User: Which surface of the bacterial K-turn RNA binding protein, alternative ribosomal protein L7A, does this nanobody cover?

Target: MSYKKVVGADLKFVGQKQTLKALRSGKASEVIIADDADEHVKQALLDAAKQANVPVVSVPSKLELGKVCGIDVAATAVAIKKV

Starting binder: QVQLQESGGGLVQPGSSLRLSCAASGFTFSDATMHWVRQAPGKGPEWVSIILSDGSFTNYATSVKGRFSISRDNPSKTLYLQMNSLRPEDSAVYYCARDEVSKEGDDDYIVTLPYRGQGTQVTVSS

Predicted complex (target, then binder):
């Protein structure tokens, strides 16, 4: 799994609510979902990404995803905006 | 408030090494995720490298992987970039940058990467 796309992004919407908001508002170019997040959370995010036609990348750990986003807590999902 | 001062650039030949430094003040350096970003004339910014606050994770752009090494010294509030085997395409102004984190709710954040220093010029010329 590659955190590379997250670590280099200029703007990150971190967390379930921020990721869903970014998807619904058309600001997300890619969504990263932690594989160890709760299944209902992952399914809601997958459904929203499919509806927004935004690609999804899975990473193994919500703890590591949070760390690479610069926060002290786990992150279940991140939306990033690319140029 | 937040101040980042880059240094250590110069004019060097291809194959040379340089070590860049970034002196930080105005924030708790040991809590911050830090990056290097570079910008060549006529180009947009290019992300170069990341290091977590405790140094436990680093990563690099494909163009510099294996040649550059990011490190930090939290007691001295200093970030470093060791650049080996320099190439003409590495010529750029190099900036250090801090992740800026905005808490939006209990587990929700917006994270941006503004760079605020003057940068340090690296020129690799044959």
């Amino acid at each position: 799994m590659s955190y590379k796309k997250v670590v280099g992004a200029d703007l990150k919407f971190v967390g379930q609510k921020q990721t869903l908001k970014a998807l619904r508002s058309g600001k997300a170019s890619e969504v990263i979902i932690a594989d160890d997040a709760d299944e209902h959370v992952k399914q809601a995010l997958l459904d929203a990404a499919k509806q927004a036609n935004v690609p999804v990348v899975s990473v193994p750990s919500k703890l590591e995803l949070g760390k690479v986003c610069g926060i002290d807590v786990a992150a279940t999902a991140v939306a990033i905006k690319k140029v | 408030q937040v101040q980042l001062q880059e240094s250590g650039g110069g004019l060097v030949q291809p194959g040379s090494s340089l070590r860049l430094s970034c002196a930080a003040s105005g924030f708790t350096f040991s809590d911050a995720t830090m990056h290097w970003v570079r910008q060549a004339p006529g180009k947009g910014p290019e992300w170069v490298s990341i290091i977590l606050s405790d140094g436990s994770f680093t990563n690099y752009a494909t163009s510099v992987k294996g040649r550059f090494s990011i490190s930090r010294d939290n007691p001295s509030k200093t970030l470093y970039l060791q650049m080996n085997s320099l190439r003409p395409e590495d010529s750029a102004v190099y900036y250090c940058a801090r992740d800026e984190v905005s808490k939006e709710g209990d587990d929700d954040y917006i994270v941006t990467l503004p760079y605020r220093g003057q940068g340090t010029q690296v020129t690799v010329s044959s």

Reply: It covers a strand edge and the neighbouring helices and loops. All structures and binding changes here are computed predictions, not measurements. Numbering runs sequentially along each chain.

The binder's CDR3 loop pairs backbone to backbone with the target: binder Tyr109, Val111 and Leu113 hydrogen-bond to target Val14, Lys12 and Asp10, respectively. CDR2 covers target Val7, Lys67 and Val68.

User: Will Glu104Ile with Thr112Glu let the binder engage the target more strongly?

Reply: No, less strongly, by prediction. Binder Glu104 originally rests against target Gln18, while binder Thr112 grazes target Asp10 and Leu11. A glutamate near that aspartate may be repelled, but the mutant cannot be placed reliably. The start remains the running best.

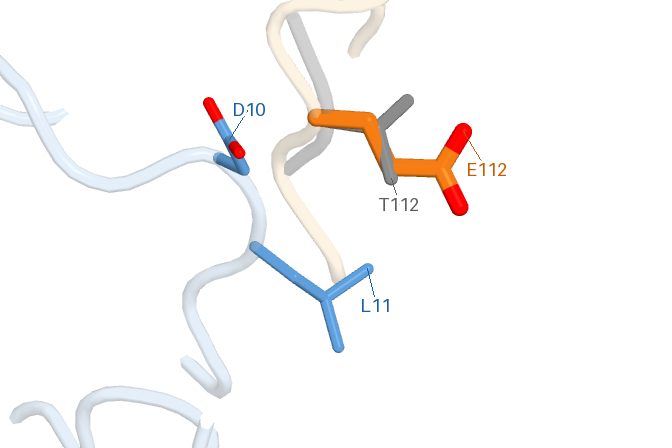
Thr112Glu beside target Asp10 and Leu11, with the old side chain gray, the new one orange and target residues blue. Each close-up shows one of several predicted models, with close polar atoms joined by dashes; a bond that most other predictions lack is treated as absent in the text.

User: Is the Ile110Tyr, Val111Pro, Thr112Leu mutant going to bind worse?

Reply: Yes, far worse in the prediction, with no dependable binding geometry. Proline lacks a backbone NH, so it plausibly disrupts the pairing of binder Val111 with target Lys12. Tyrosine may also crowd target Phe13 and Gln18.

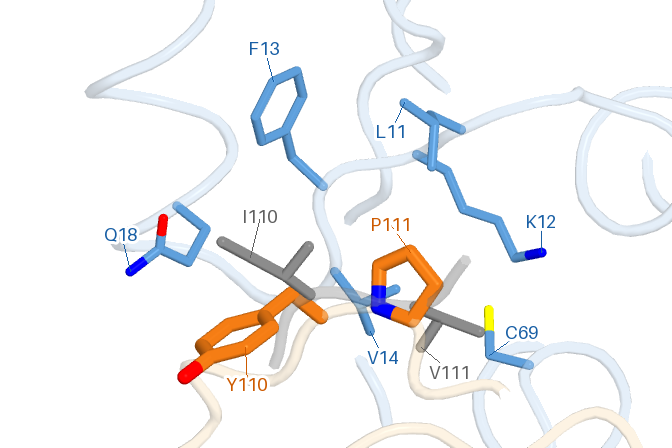
Val111Pro and Ile110Tyr near target Lys12, Phe13 and Gln18.

User: With Asp99Val and Leu113Ile, would the complex be more or less stable?

Reply: Far more stable, as modelled, making this the running best. Binder Ile113 keeps the backbone bond to target Asp10, and binder Val99 only grazes target Cys69. Binder Thr33 gains a hydrogen bond to the target Gly70 backbone, and binder His35 meets target Val7. Removing a charge may let the surfaces settle closer, though neither mutation is tested alone.

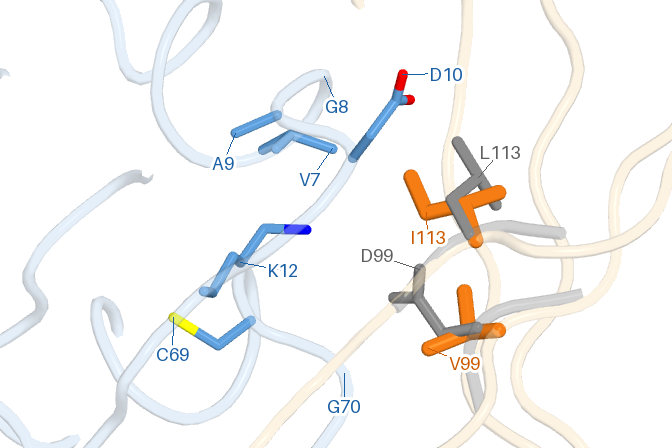
Leu113Ile and Asp99Val near target Val7, Asp10, Cys69 and Gly70.

User: Do Asp31Ser, Phe57Tyr and Val99Asp weaken or strengthen the grip?

Reply: They weaken the predicted grip. Binder Tyr57 adds a hydrogen bond to target Glu64, but binder His35 leaves target Val7. Restoring the charge at binder position 99 may outweigh the new bond.

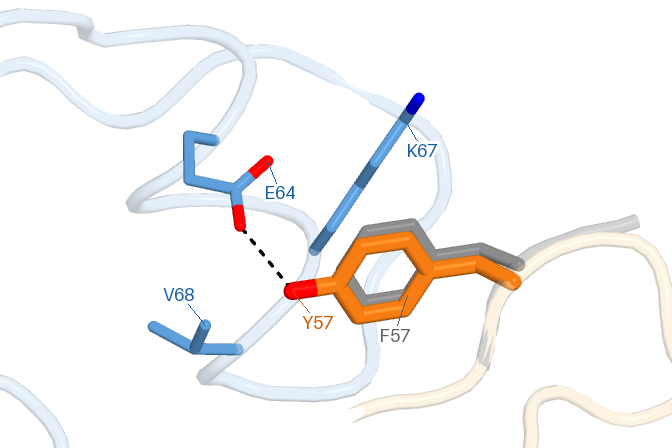
Phe57Tyr beside target Glu64, Lys67 and Val68.

User: Is the Ile50Ser, Asn59Val, Tyr109Phe mutant a weaker or stronger partner?

Reply: Far weaker, the prediction suggests. Binder Phe109 preserves tyrosine's contacts, but the small binder Ser50 no longer reaches target Val68, and the hydrogen bond to target Gly70 disappears. Binder Val59's new packing against target Lys4 and Val7 apparently cannot compensate.

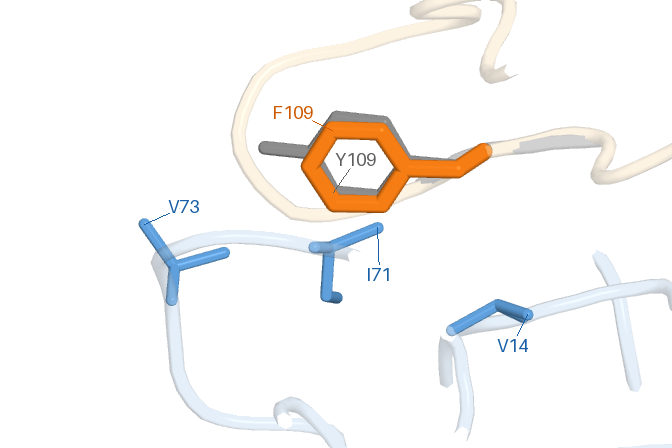
Tyr109Phe beside target Val14, Ile71 and Val73.

User: Will Asp31Ser, Leu52Asn and Phe57Tyr make the binder engage more strongly?

Reply: Yes, more strongly by prediction, and all three join the running best. The binder Tyr60 backbone gains a hydrogen bond to target Lys4, yet binder Asn52 gives up leucine's packing against target Lys67 and Gly70. These mixed changes do not clearly explain the gain.

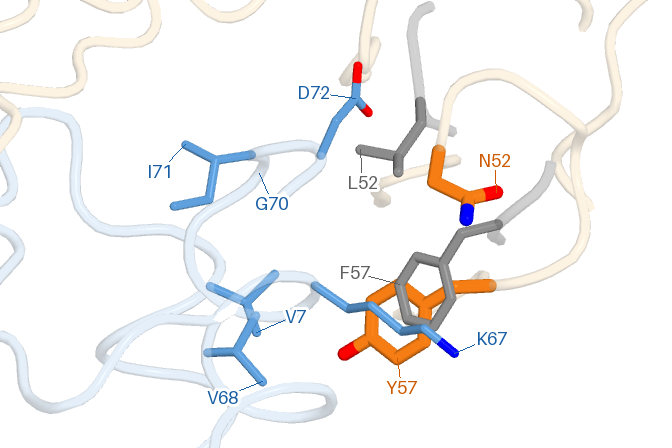
Phe57Tyr and Leu52Asn near target Lys67, Val68 and Gly70.

User: Is the Glu100Val, Glu104Ile, Thr112Leu mutant going to bind worse?

Reply: Yes, it is predicted to. Binder Ile104 still meets target Gln18, binder Leu112 packs against target Leu11, and binder position 100 still lacks a steady partner. Losing two CDR3 negative charges might matter, but the contacts leave the cause open.

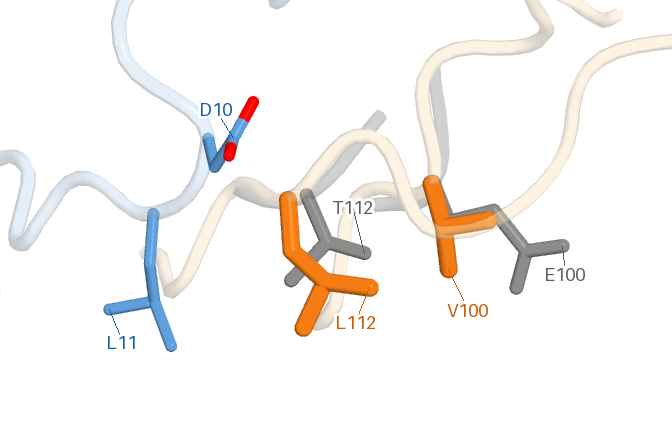
Thr112Leu and Glu100Val, with target Asp10 and Leu11.

User: With Ser31Asp, Ala32Gly and Ile113Met, would the complex be more or less stable?

Reply: About equally stable, as computed, so the running best stands. Binder positions 31 and 32 hardly engage the target. Binder Met113 lies against target Asp10 as isoleucine does and forms a backbone bond there, suggesting room for another sizeable hydrophobic residue.

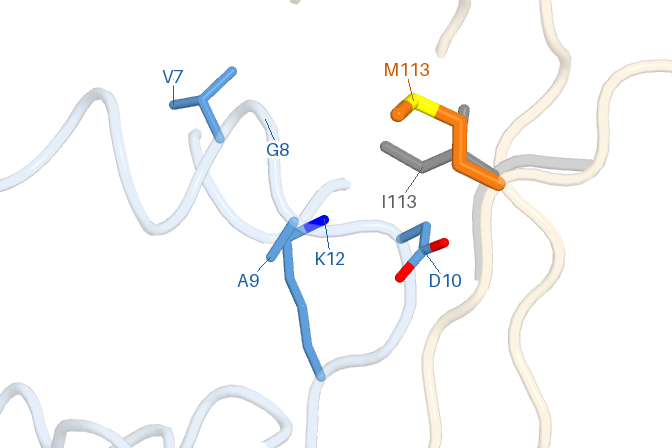
Ile113Met near target Ala9, Asp10 and Lys12.

User: Do Tyr57Met, Asp107Leu and Tyr109Val weaken or strengthen the grip?

Reply: They greatly weaken the modelled grip, leaving the binder's placement uncertain. Valine probably cannot span target Val14, Ile71 and Val73 as the ring of binder Tyr109 does, although the other mutations may contribute.

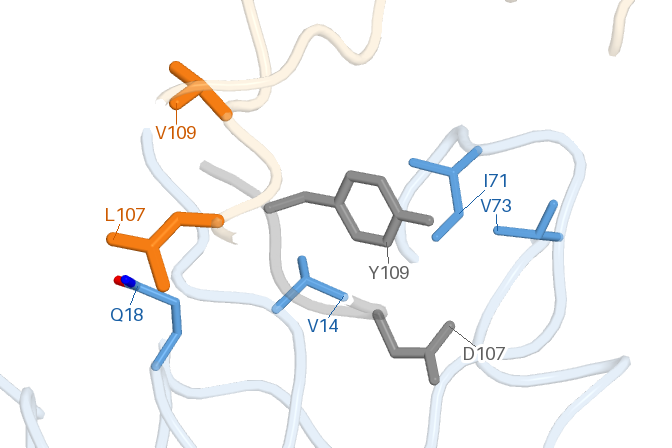
Tyr109Val and Asp107Leu laid onto the running best's pose, near target Val14, Ile71 and Val73.

User: Is the Tyr109Phe, Ile110His, Val111Pro mutant a weaker or stronger partner?

Reply: Much weaker by prediction, with no trustworthy arrangement. Phenylalanine preserves binder position 109's contacts in an earlier mutant, so suspicion falls on proline disrupting the strand pairing, or on polar histidine beside target Phe13.

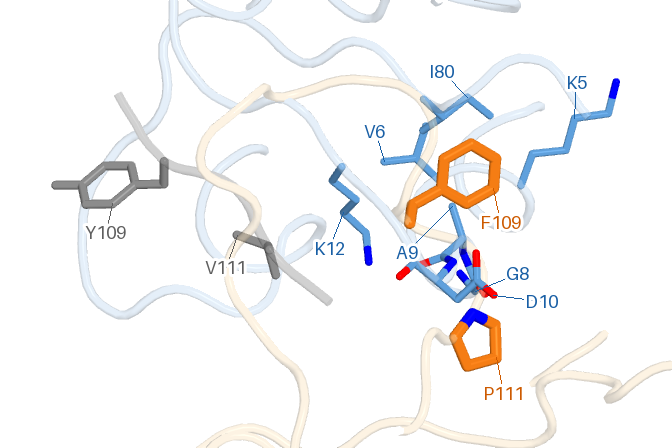
Tyr109Phe and Val111Pro laid onto the running best's pose, with target Ala9, Asp10 and Lys12.

User: Will Tyr57Trp, Ile110Val and Ile113Ser let the binder engage more strongly?

Reply: No, less strongly, as modelled. Binder Trp57 covers target Lys67 and adds target Val68, while binder Val110 keeps isoleucine's light contacts. Binder Ser113 loses the packing against target Asp10, a plausible cost of its smaller size.

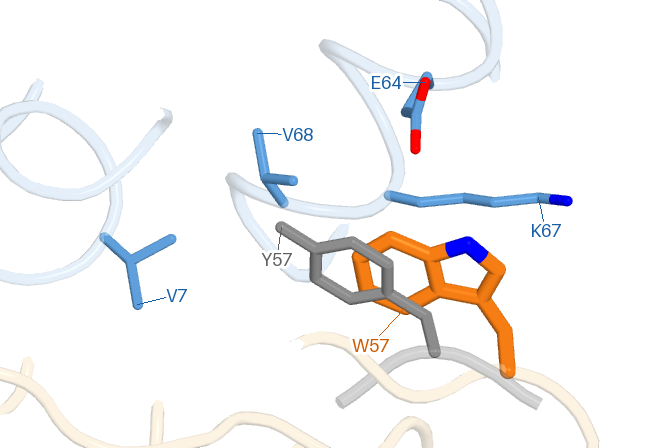
Tyr57Trp near target Glu64, Lys67 and Val68.

User: Is the Glu100Val, Lys103Arg, Thr112Leu mutant going to bind worse?

Reply: Yes, worse binding is predicted. Binder Leu112 again meets target Leu11, and binder positions 100 and 103 have no steady partners before or after. The cause may lie in loop shape or charge.

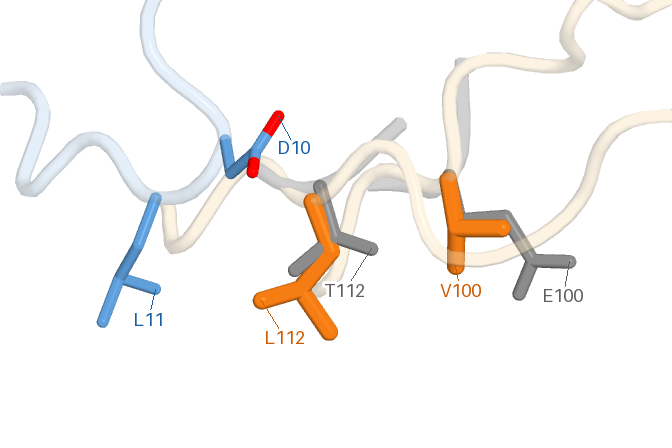
Thr112Leu and Glu100Val, with target Asp10 and Leu11.

User: With Asn52Leu, Ser53Gly and Val99Ser, would the complex be more or less stable?

Reply: Less stable, as computed. Binder Leu52 recovers its packing against target Lys67 and Gly70, but binder Ser99 loses valine's light touch on that glycine, and binder His35 leaves target Val7. This echoes the aspartate mutant, suggesting binder position 99 prefers a nonpolar residue.

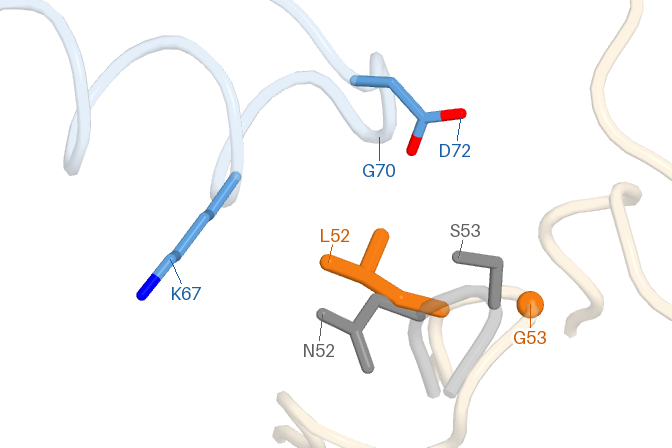
Asn52Leu and Ser53Gly near target Lys67, Gly70 and Asp72.

User: Do Glu104Arg, Tyr109Arg and Ile110His weaken or strengthen the grip?

Reply: They sharply weaken the predicted grip, and no reliable structure emerges. Replacing binder Tyr109 with arginine would bring a charge to target Val14, Ile71 and Val73, probably a poor match for that greasy patch.

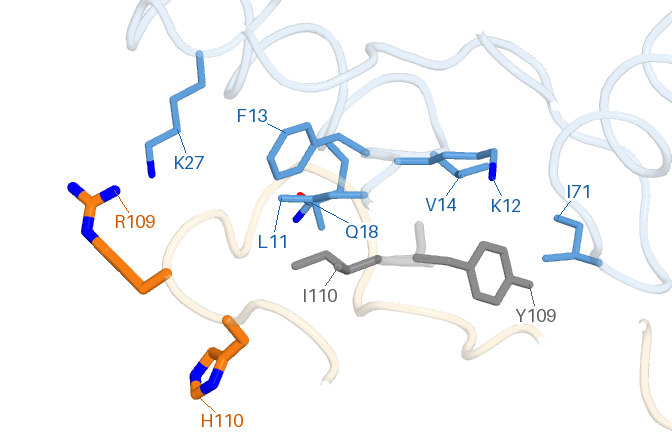
Tyr109Arg and Ile110His laid onto the running best's pose, near target Phe13, Val14 and Ile71.

User: Is the Ala32His, Thr112Leu mutant a weaker or stronger partner?

Reply: Weaker, the prediction suggests. Binder His32 finds no steady partner, and binder Leu112 turns a light touch on target Leu11 into packing. Binder Tyr60 loses its bond to target Lys4, though that need not be the cause.

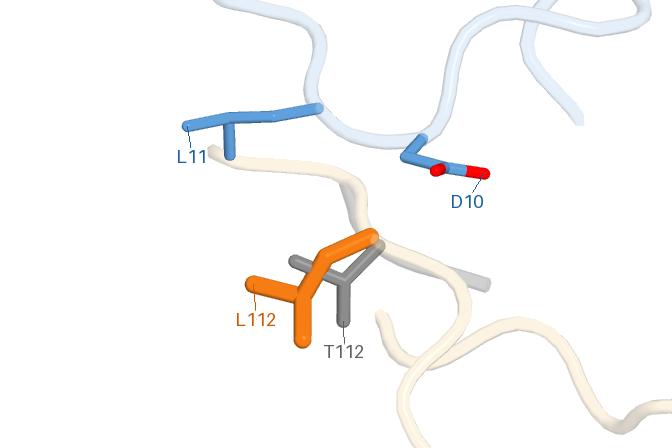
Thr112Leu beside target Asp10 and Leu11.

User: Will Thr33Ser, Asp107Glu and Ile110Leu let the binder engage more strongly?

Reply: No, far less strongly by prediction, although each mutation is conservative. Binder Leu110 gains packing against target Phe13, and binder Glu107 stays peripheral. Binder Ser33 loses the hydrogen bond to target Gly70, perhaps because threonine's methyl group helps orient the hydroxyl.

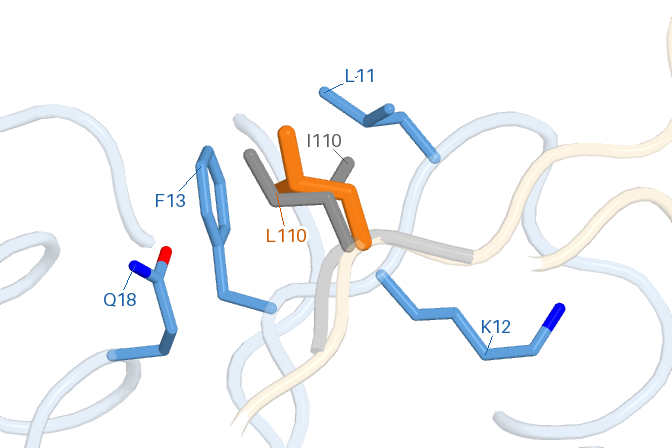
Ile110Leu near target Leu11, Phe13 and Gln18.

User: Is the Lys103Arg, Thr112Ser mutant going to bind worse?

Reply: Yes, worse, as modelled. Binder Arg103 has no steady partner, and binder Ser112 grazes target Asp10 and Leu11 as threonine does. The backbone bond to target Lys4 disappears again, but the mutated residues' contacts explain little.

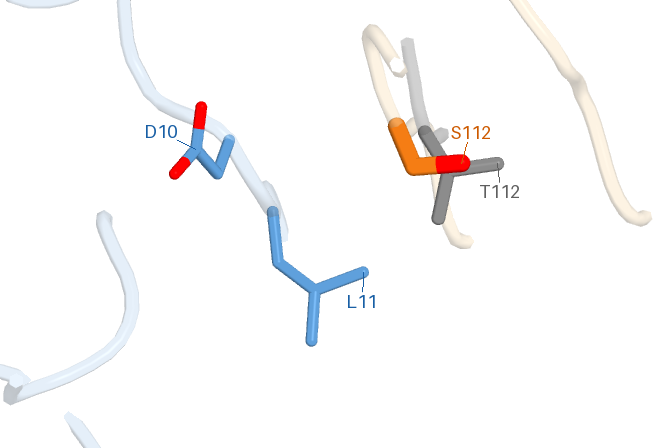
Thr112Ser beside target Asp10 and Leu11.

User: With Ser53Gly, Val99Thr and Thr112Glu, would the complex be more or less stable?

Reply: Far less stable, as computed. Binder Glu112 packs against target Leu11 but may repel target Asp10. Binder Thr99 adds polarity near target Gly70, which loses its hydrogen bond with binder Thr33. Either could contribute.

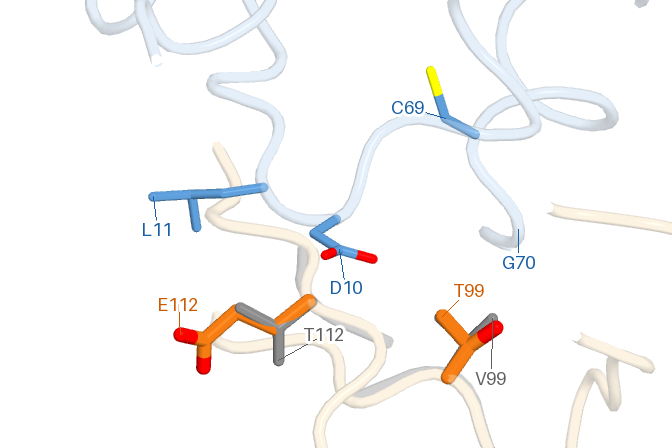
Thr112Glu and Val99Thr near target Asp10, Leu11, Cys69 and Gly70.

User: Do Ala32His, Thr112Leu and Pro114Asp weaken or strengthen the grip?

Reply: They strengthen the predicted grip, giving a new running best. Binder Leu112 packs against target Leu11, binder Ile50 regains target Val68, and binder Tyr57 hydrogen-bonds to target Glu64. The first two mutations fare worse without Pro114Asp, so it makes the difference here. Neither proline nor aspartate steadily contacts the target, suggesting an effect through loop flexibility or charge.

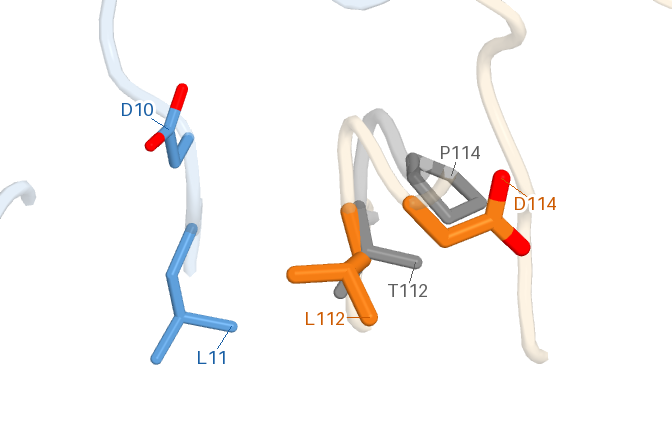
Thr112Leu and Pro114Asp, with target Asp10 and Leu11.

User: Which design is best overall?

Reply: That last mutant, predicted to bind far better than the start. It carries Asp31Ser, Ala32His, Leu52Asn, Phe57Tyr, Asp99Val, Thr112Leu, Leu113Ile and Pro114Asp.

Final binder: QVQLQESGGGLVQPGSSLRLSCAASGFTFSSHTMHWVRQAPGKGPEWVSIINSDGSYTNYATSVKGRFSISRDNPSKTLYLQMNSLRPEDSAVYYCARVEVSKEGDDDYIVLIDYRGQGTQVTVSS

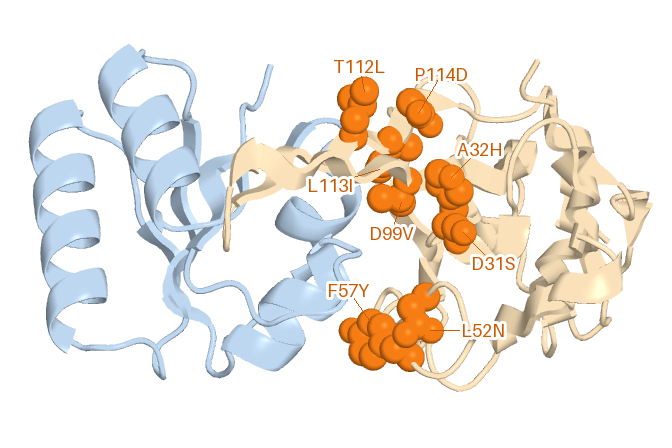
The whole final complex, with the target pale blue, the binder pale orange and side chains that differ from the start as orange spheres.

User: What does this target want from a binder?

Reply: The predictions favor a CDR3 whose positions 109, 111 and 113 pair with the backbone of target Val14, Lys12 and Asp10. On the binder, that goes with an aromatic ring at 109, isoleucine and valine at 110 and 111, and a sizeable hydrophobic residue at 113, while binder Asp108 hydrogen-bonds to the backbone of target Lys17 and Gln18.

They also favor binder Thr33 and nonpolar Val99 near target Gly70, binder Ile50 across target Val7 and Val68, and binder Tyr57 against target Glu64 and Lys67. Binder Asp114 helps in the one setting tried.

They disfavor binder mutants with proline at 111, valine or arginine at 109, glutamate at 112, polar residues at 99, or serine at 33, 50 or 113. Because these mutations come in groups, each of those preferences remains an inference.